# A helical minibinder against a Glossina BACK domain protein

The target is a BPM/SPOP BACK domain-containing protein from Glossina, possibly a single domain of it: MYVMHVICSYALEDLKGMCENALDVTLSVEKAAETLVSADLHTATQLKAQSIIFIKTHLTDVMQTQGWQDVIRTHPDLIMEVSRAFAKQINL

The starting binder is a 90-residue minibinder: MSKKEEISDRAKAFIEALLENVEAYKKLYKKLKSDPDSPELRKTFKAYGKLIKFAFEALYDFLEENEDEDMEELEEIFEEIYDEFEEINN

Structure prediction before any mutation:
């Protein structure tokens, strides 16, 4: 995870894609909210989309994590992005 | 743009997003009423309601932290949307 954050921070397009694929393998309920924030901060577009897909699929479990509570306080705009994606998922 | 105007614009965008989600929640509510025995619809309705509730909490905290007379109109709109949401989230 540390090496992936460093590579994503330097924002090389090919390396971003490699980071996004590697981090997809490590997505989990406990880390999903943190990963979303990191992906958004580093403009890792594919990882951000994958994180949102994971969160909306595991929404009830993710919403119970401390990471989620931290995102509510620090990145409320991301909460709205997840909400919009969830609404689309249920065809509304 | 001043910091005060930036904060006000963020609150407006947040409220607009909340309104969109409450309207979607109302549509989900109608689906649930037409198929009330669906465990999937009930589970989805509960999860979406909780997600929207977190969004209201985030906006409430944002407005409290940035209290200003210029934001009084936004606070009134917040209360109206919240009342609409609570009518069907209960």
């Amino acid at each position: 995870m540390y090496v992936m954050h460093v590579i994503c921070s330097y924002a090389l397009e090919d390396l971003k894609g490699m980071c996004e694929n590697a981090l997809d393998v490590t997505l989990s309920v406990e880390k999903a909210a943190e990963t979303l924030v990191s992906a958004d901060l580093h403009t890792a577009t594919q990882l951000k989309a994958q994180s949102i897909i994971f969160i909306k699929t595991h929404l009830t479990d993710v919403m119970q994590t401390q990471g989620w509570q931290d995102v509510i306080r620090t990145h409320p705009d991301l909460i709205m992005e997840v909400s919009r994606a969830f609404a689309k998922q249920i065809n509304l | 743009m001043s910091k005060k105007e930036e904060i006000s614009d963020r609150a407006k965008a947040f409220i607009e997003a909340l309104l969109e989600n409450v309207e979607a929640y109302k549509k989900l509510y109608k689906k649930l009423k037409s198929d009330p025995d669906s465990p999937e619809l009930r589970k989805t309705f509960k999860a979406y309601g909780k997600l929207i509730k977190f969004a209201f909490e985030a906006l409430y905290d944002f407005l409290e932290e940035n209290e200003d007379e210029d934001m009084e109109e936004l606070e009134e709109i917040f209360e109206e949307i919240y009342d609409e949401f609570e009518e069907i989230n209960n």

The site is a helical surface spanning target residues L59 to N91. It is rich in nonpolar side chains, such as M63, W68, M80, F86 and I90, with polar D77, S83 and R84 among them. The binder lays two helices across it. Helix 1 runs from target P76 to I90, while helix 2 shares part of that stretch and also covers the surface from L59 to I72.

All structures and binding effects described here are computed, not measured at the bench. Each design makes one swap in the baseline, meaning the best binder so far.

## The middle of the two-helix face

L51A, in helix 2, ranks far worse than the starting binder. The leucine sits among target L59, M63, W68, V82, S83 and F86, a mostly hydrophobic pocket. With alanine, the calculation finds no reliable way to place the binder. A lone methyl group probably leaves too much of the pocket empty.

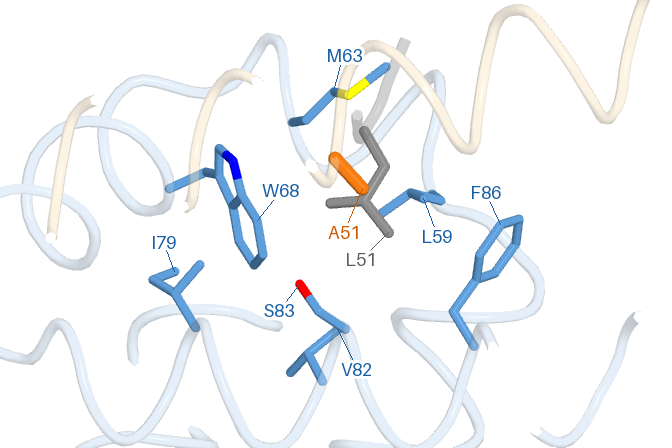
Binder swap L51A, with the old side chain in gray, the new one in orange, and target residues including M63, W68 and F86 in blue. Here and below, any dashes link polar atoms that lie close in one sampled model; the text counts only contacts that most of the models share.

A17V, in helix 1, is predicted to bind far better. The alanine only grazes target M80 and R84, whereas valine rests against both, so its extra methyl groups seem to fill a gap. Elsewhere, binder F14 gains contact with target D77, and binder E57 with target I72. Target I90 now meets binder A24 and loses binder L28. This design becomes the baseline.

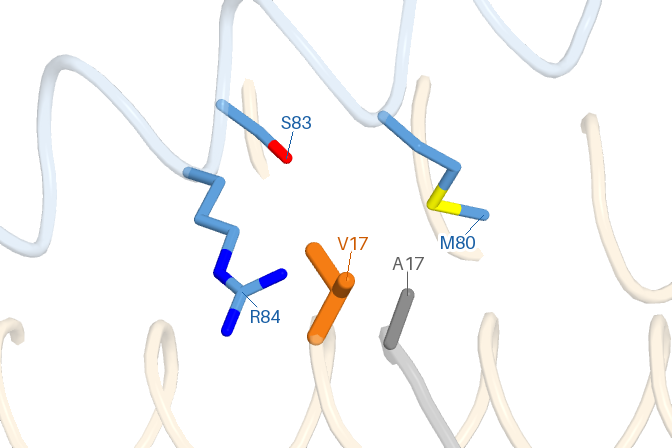
Binder swap A17V beside target M80, S83 and R84.

With F14L, a turn earlier in helix 1, predicted binding is far weaker. The phenylalanine spreads over target P76, D77 and M80, but leucine reaches only M80. Binder L28 regains target I90 without making up the loss. Being hydrophobic appears insufficient here, and the breadth of the ring likely matters. F14 stays.

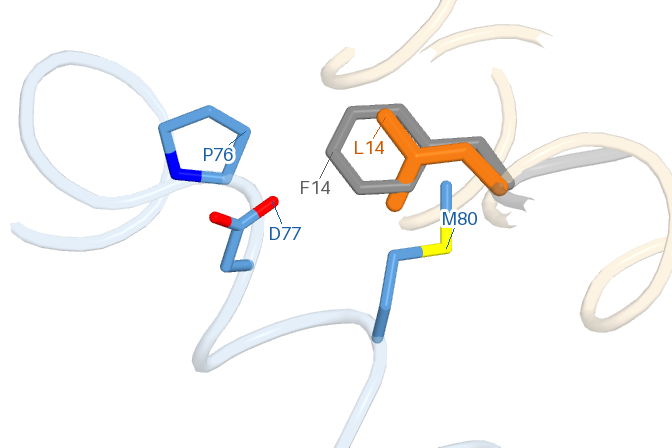
Binder swap F14L with target P76, D77 and M80.

L51F is strongly disfavored by the calculation. Where leucine nestles between target M63, W68, F86 and their neighbors, the phenylalanine design has no dependable bound arrangement. The rigid ring may be too bulky for the space. Taken with the alanine result, this suggests a pocket that tolerates neither underfilling nor overfilling.

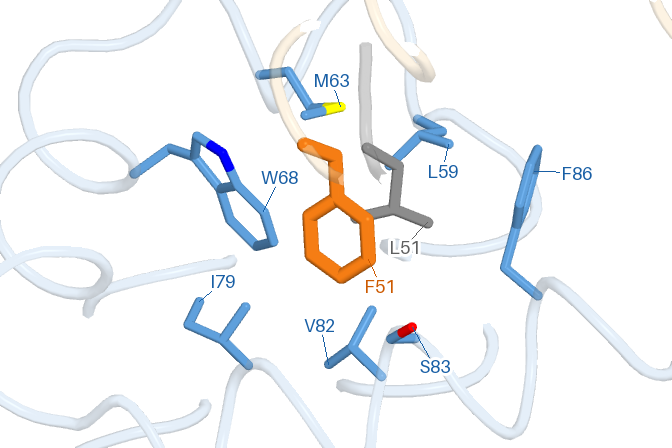
Binder swap L51F among target residues including L59, W68, V82 and F86.

## Polar positions and the W68 pocket

K50Q, in helix 2, outperforms the baseline in silico. Lysine and glutamine both lie against target M63, so the contacts do not explain the gain. One possibility is that a neutral amide is easier than a positive charge to accommodate beside a nonpolar methionine. The baseline now carries A17V+K50Q.

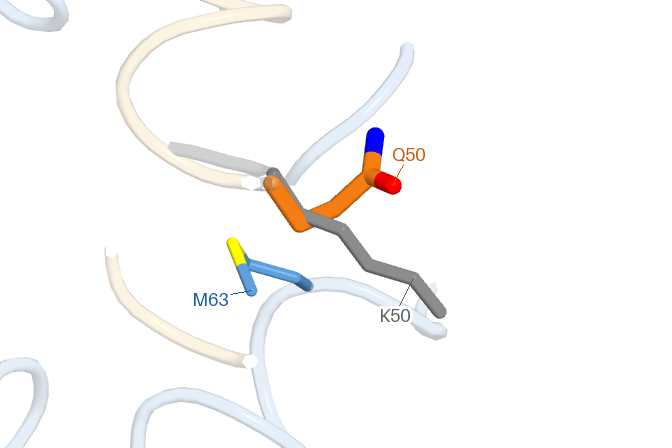
Binder swap K50Q next to target M63.

N21Y, in helix 1, ranks far worse. In the baseline, the asparagine fits against target S83 and hydrogen-bonds to it, while the tyrosine design cannot be placed with confidence. Tyrosine can also form hydrogen bonds, but its hydroxyl lies at the far end of a large ring. It probably overshoots the serine and crowds the interface.

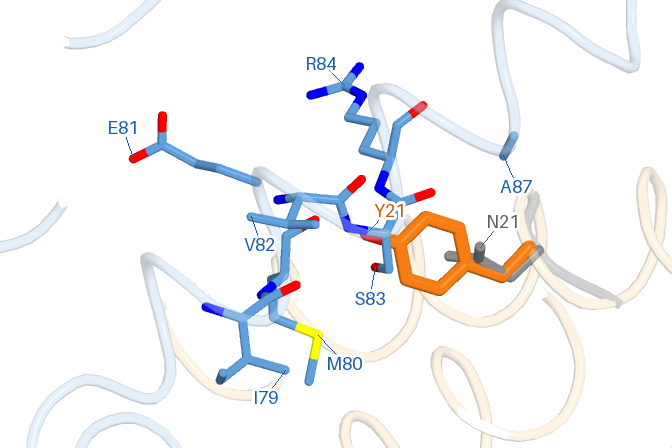
Binder swap N21Y, laid onto the earlier design's pose, with target residues including M80, S83, R84 and A87.

E20Q weakens predicted binding. This helix 1 glutamate forms a salt bridge with target R84, whereas glutamine merely brushes R84, A87 and N91. Binder A58 also loses its contact with target I79. Because the two side chains are nearly the same size, the missing negative charge is the likeliest cause.

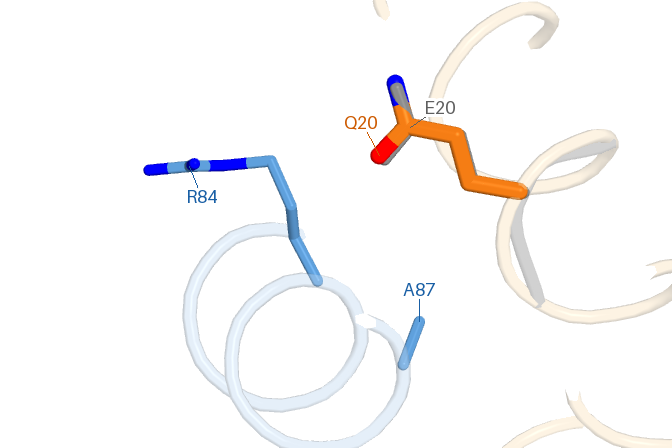
Binder swap E20Q facing target R84 and A87.

L51I underperforms by a wide margin in silico. Leucine's fit in the pocket around target W68 gives way to an uncertain placement of the whole binder. Isoleucine has the same atoms as leucine, but branches closer to the backbone and is somewhat less suited to a helix. The requirement at this position therefore appears to include shape as well as volume.

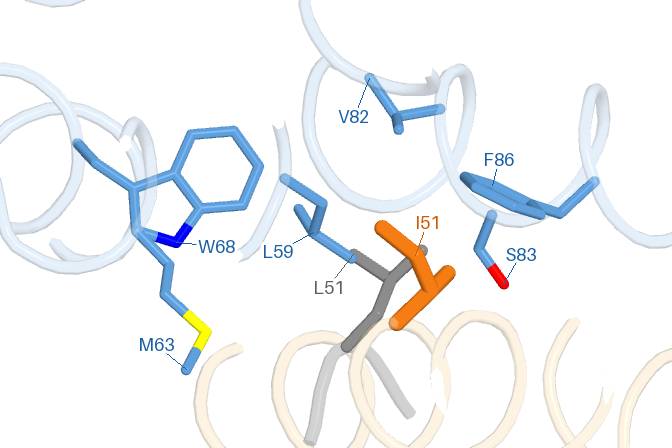
Binder swap L51I surrounded by target L59, M63, W68, V82, S83 and F86.

## Along the target's C-terminal stretch

E23M, in helix 1, ranks about the same as the baseline. Neither glutamate nor methionine keeps a lasting contact with the target. A hydrophobic side chain generally helps only when it has a surface to bury itself against, and this one seems to find none. The swap is not carried forward.

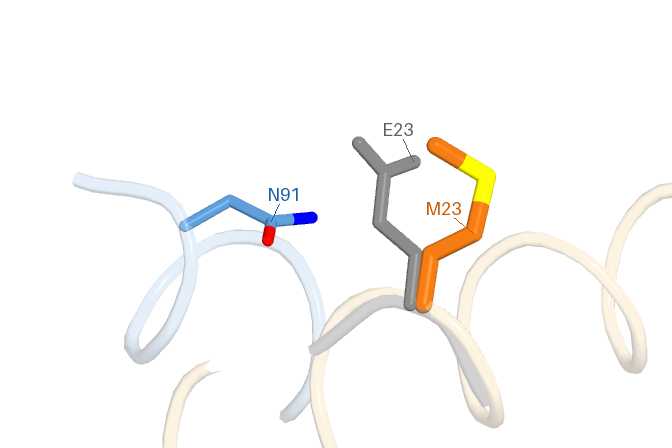
Binder swap E23M with target N91.

E20D is predicted to bind worse. The salt bridge to target R84 disappears, and the aspartate residue instead makes a hydrogen bond involving backbone with target N91. Aspartate keeps the charge but is one methylene shorter. Read alongside E20Q, this suggests that pairing with the arginine takes both charge and reach, and glutamate stays.

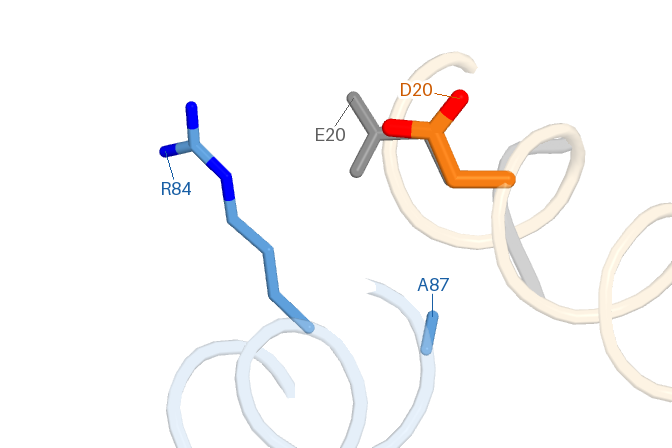
Binder swap E20D near target R84 and A87.

The calculation strongly disfavors Y48R, in helix 2. The baseline's tyrosine lies against target F86 and I90, and with arginine no convincing complex emerges. An aromatic ring suits this nonpolar patch. Arginine presumably gives up that fit while bringing a charge that is costly to take out of water.

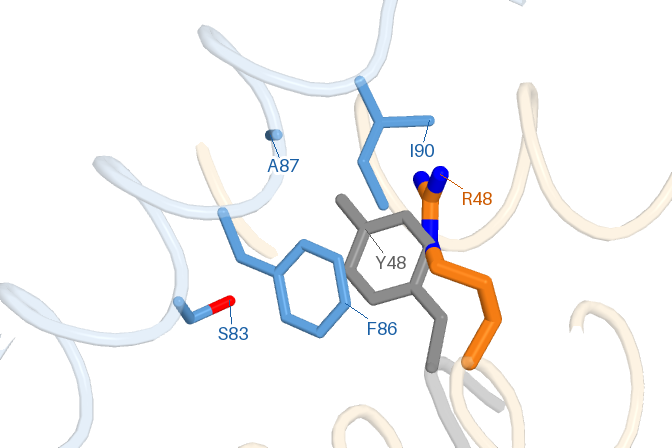
Binder swap Y48R with target S83, F86, A87 and I90.

R10L, early in helix 1, ranks worse. The arginine makes a salt bridge with target D77, but leucine has no persistent partner on the target. Shorter and uncharged, it cannot replace the ion pair, which plausibly accounts for the decline. Compare position 48: arginine's usefulness seems to depend on what it faces.

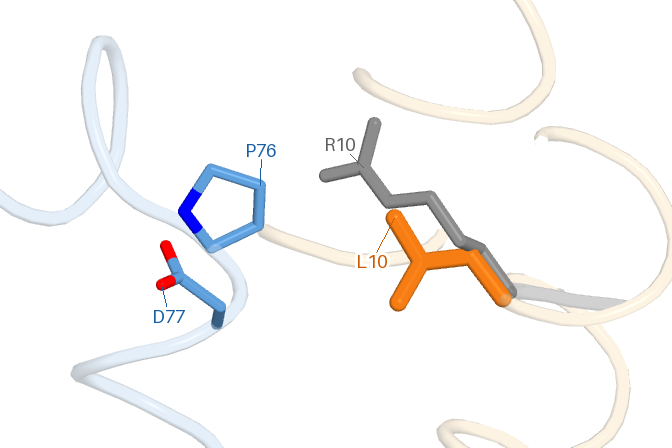
Binder swap R10L beside target P76 and D77.

## Around the perimeter of the site

A47P, in helix 2, leaves predicted binding essentially unchanged. Both residues only skim target L59, T60 and M63. Proline often disrupts helices because it lacks a backbone amide hydrogen, and the contacts do not show why it is tolerated here. The baseline keeps its alanine.

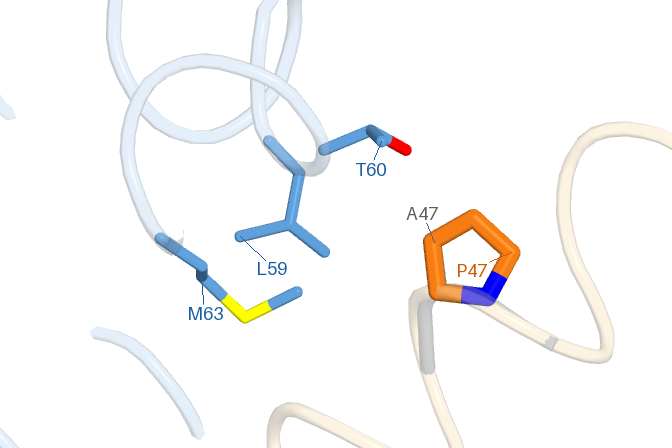
Binder swap A47P opposite target L59, T60 and M63.

For A24F, in helix 1, predicted binding is far weaker. The alanine tucks against target A87 and I90, while the phenylalanine design yields no trustworthy docking. The helices probably approach too closely to admit a ring. Unlike A17, which had only glancing contacts before it was enlarged, this alanine is already well seated.

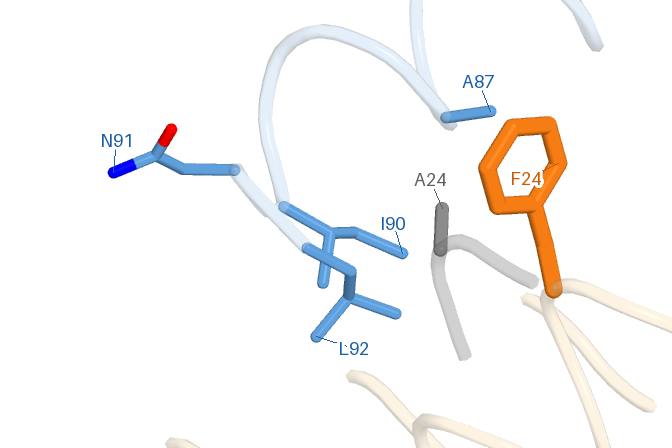
Binder swap A24F with target A87, I90, N91 and L92.

A58L, in helix 2, ranks far worse. Alanine touches target P76 and I79, whereas leucine keeps P76 and trades I79 for M80. The effects spread: binder F14 loses target P76 and D77, and binder Q50 loses target M63. New contacts link binder E23 and A24 to target N91, and binder A47 to target T60. The larger side chain seems to shift the binder out of a better fit, so new contacts need not mean progress.

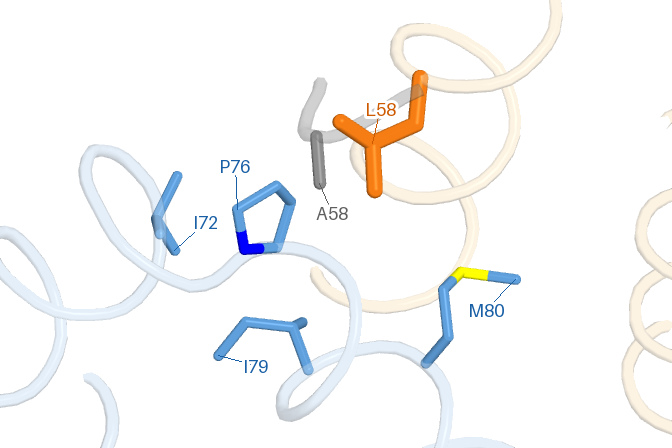
Binder swap A58L among target I72, P76, I79 and M80.

Y29K, late in helix 1, is predicted to bind better. Neither tyrosine nor lysine holds a steady contact with the target, so direct interactions offer no explanation. Lysine is comfortable in helices and in water, and might act through the binder's own fold or overall charge, but that is conjecture. The swap joins the baseline.

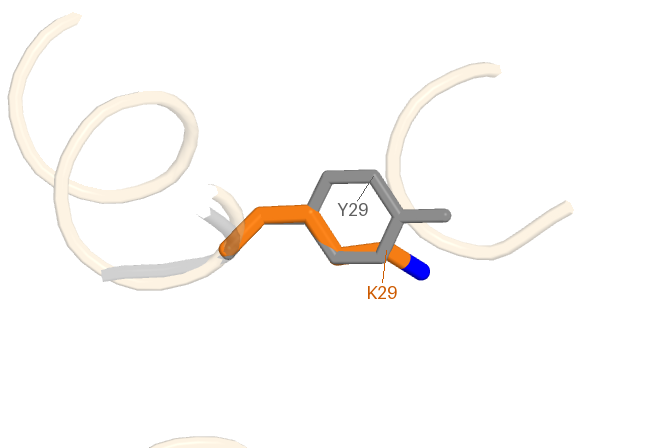
Binder swap Y29K, with no target residue near enough to be drawn.

## The whole interface

The best design is A17V+K50Q+Y29K, which ranks far better than the start and has a confidently predicted interface.

Its sequence is: MSKKEEISDRAKAFIEVLLENVEAYKKLKKKLKSDPDSPELRKTFKAYGQLIKFAFEALYDFLEENEDEDMEELEEIFEEIYDEFEEINN

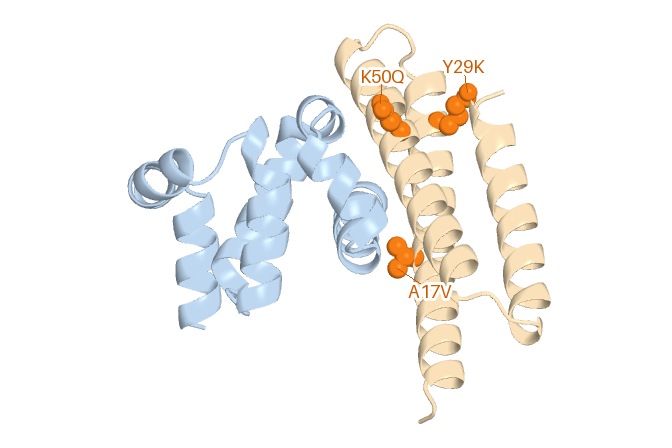
The final complex, with the target in pale blue, the binder in pale orange, and side chains that differ from the start as orange spheres.

The predictions favor a closely fitted hydrophobic center. Binder position 51 calls for leucine in the pocket around target W68, as the smaller, larger and differently branched replacements tried all rank far worse. Aromatic rings are preferred at binder F14, over target P76, D77 and M80, and at binder Y48, against target F86 and I90, although each faces only one alternative here. At position 17, valine is much preferred to alanine against target M80 and R84.

Around that center, the calculation favors polar residues matched to their partners: binder R10 for target D77, binder E20 for target R84, and compact binder N21 for target S83. It also prefers glutamine at binder position 50 and lysine at 29, for less certain reasons, and is indifferent to the swaps tried at 23 and 47.

For stronger predicted binding, avoid reshaping L51, giving up the rings at 14 and 48, or removing the charge or reach behind either salt bridge. Add bulk only where the fit is loose, and keep binder positions 21, 24 and 58 small.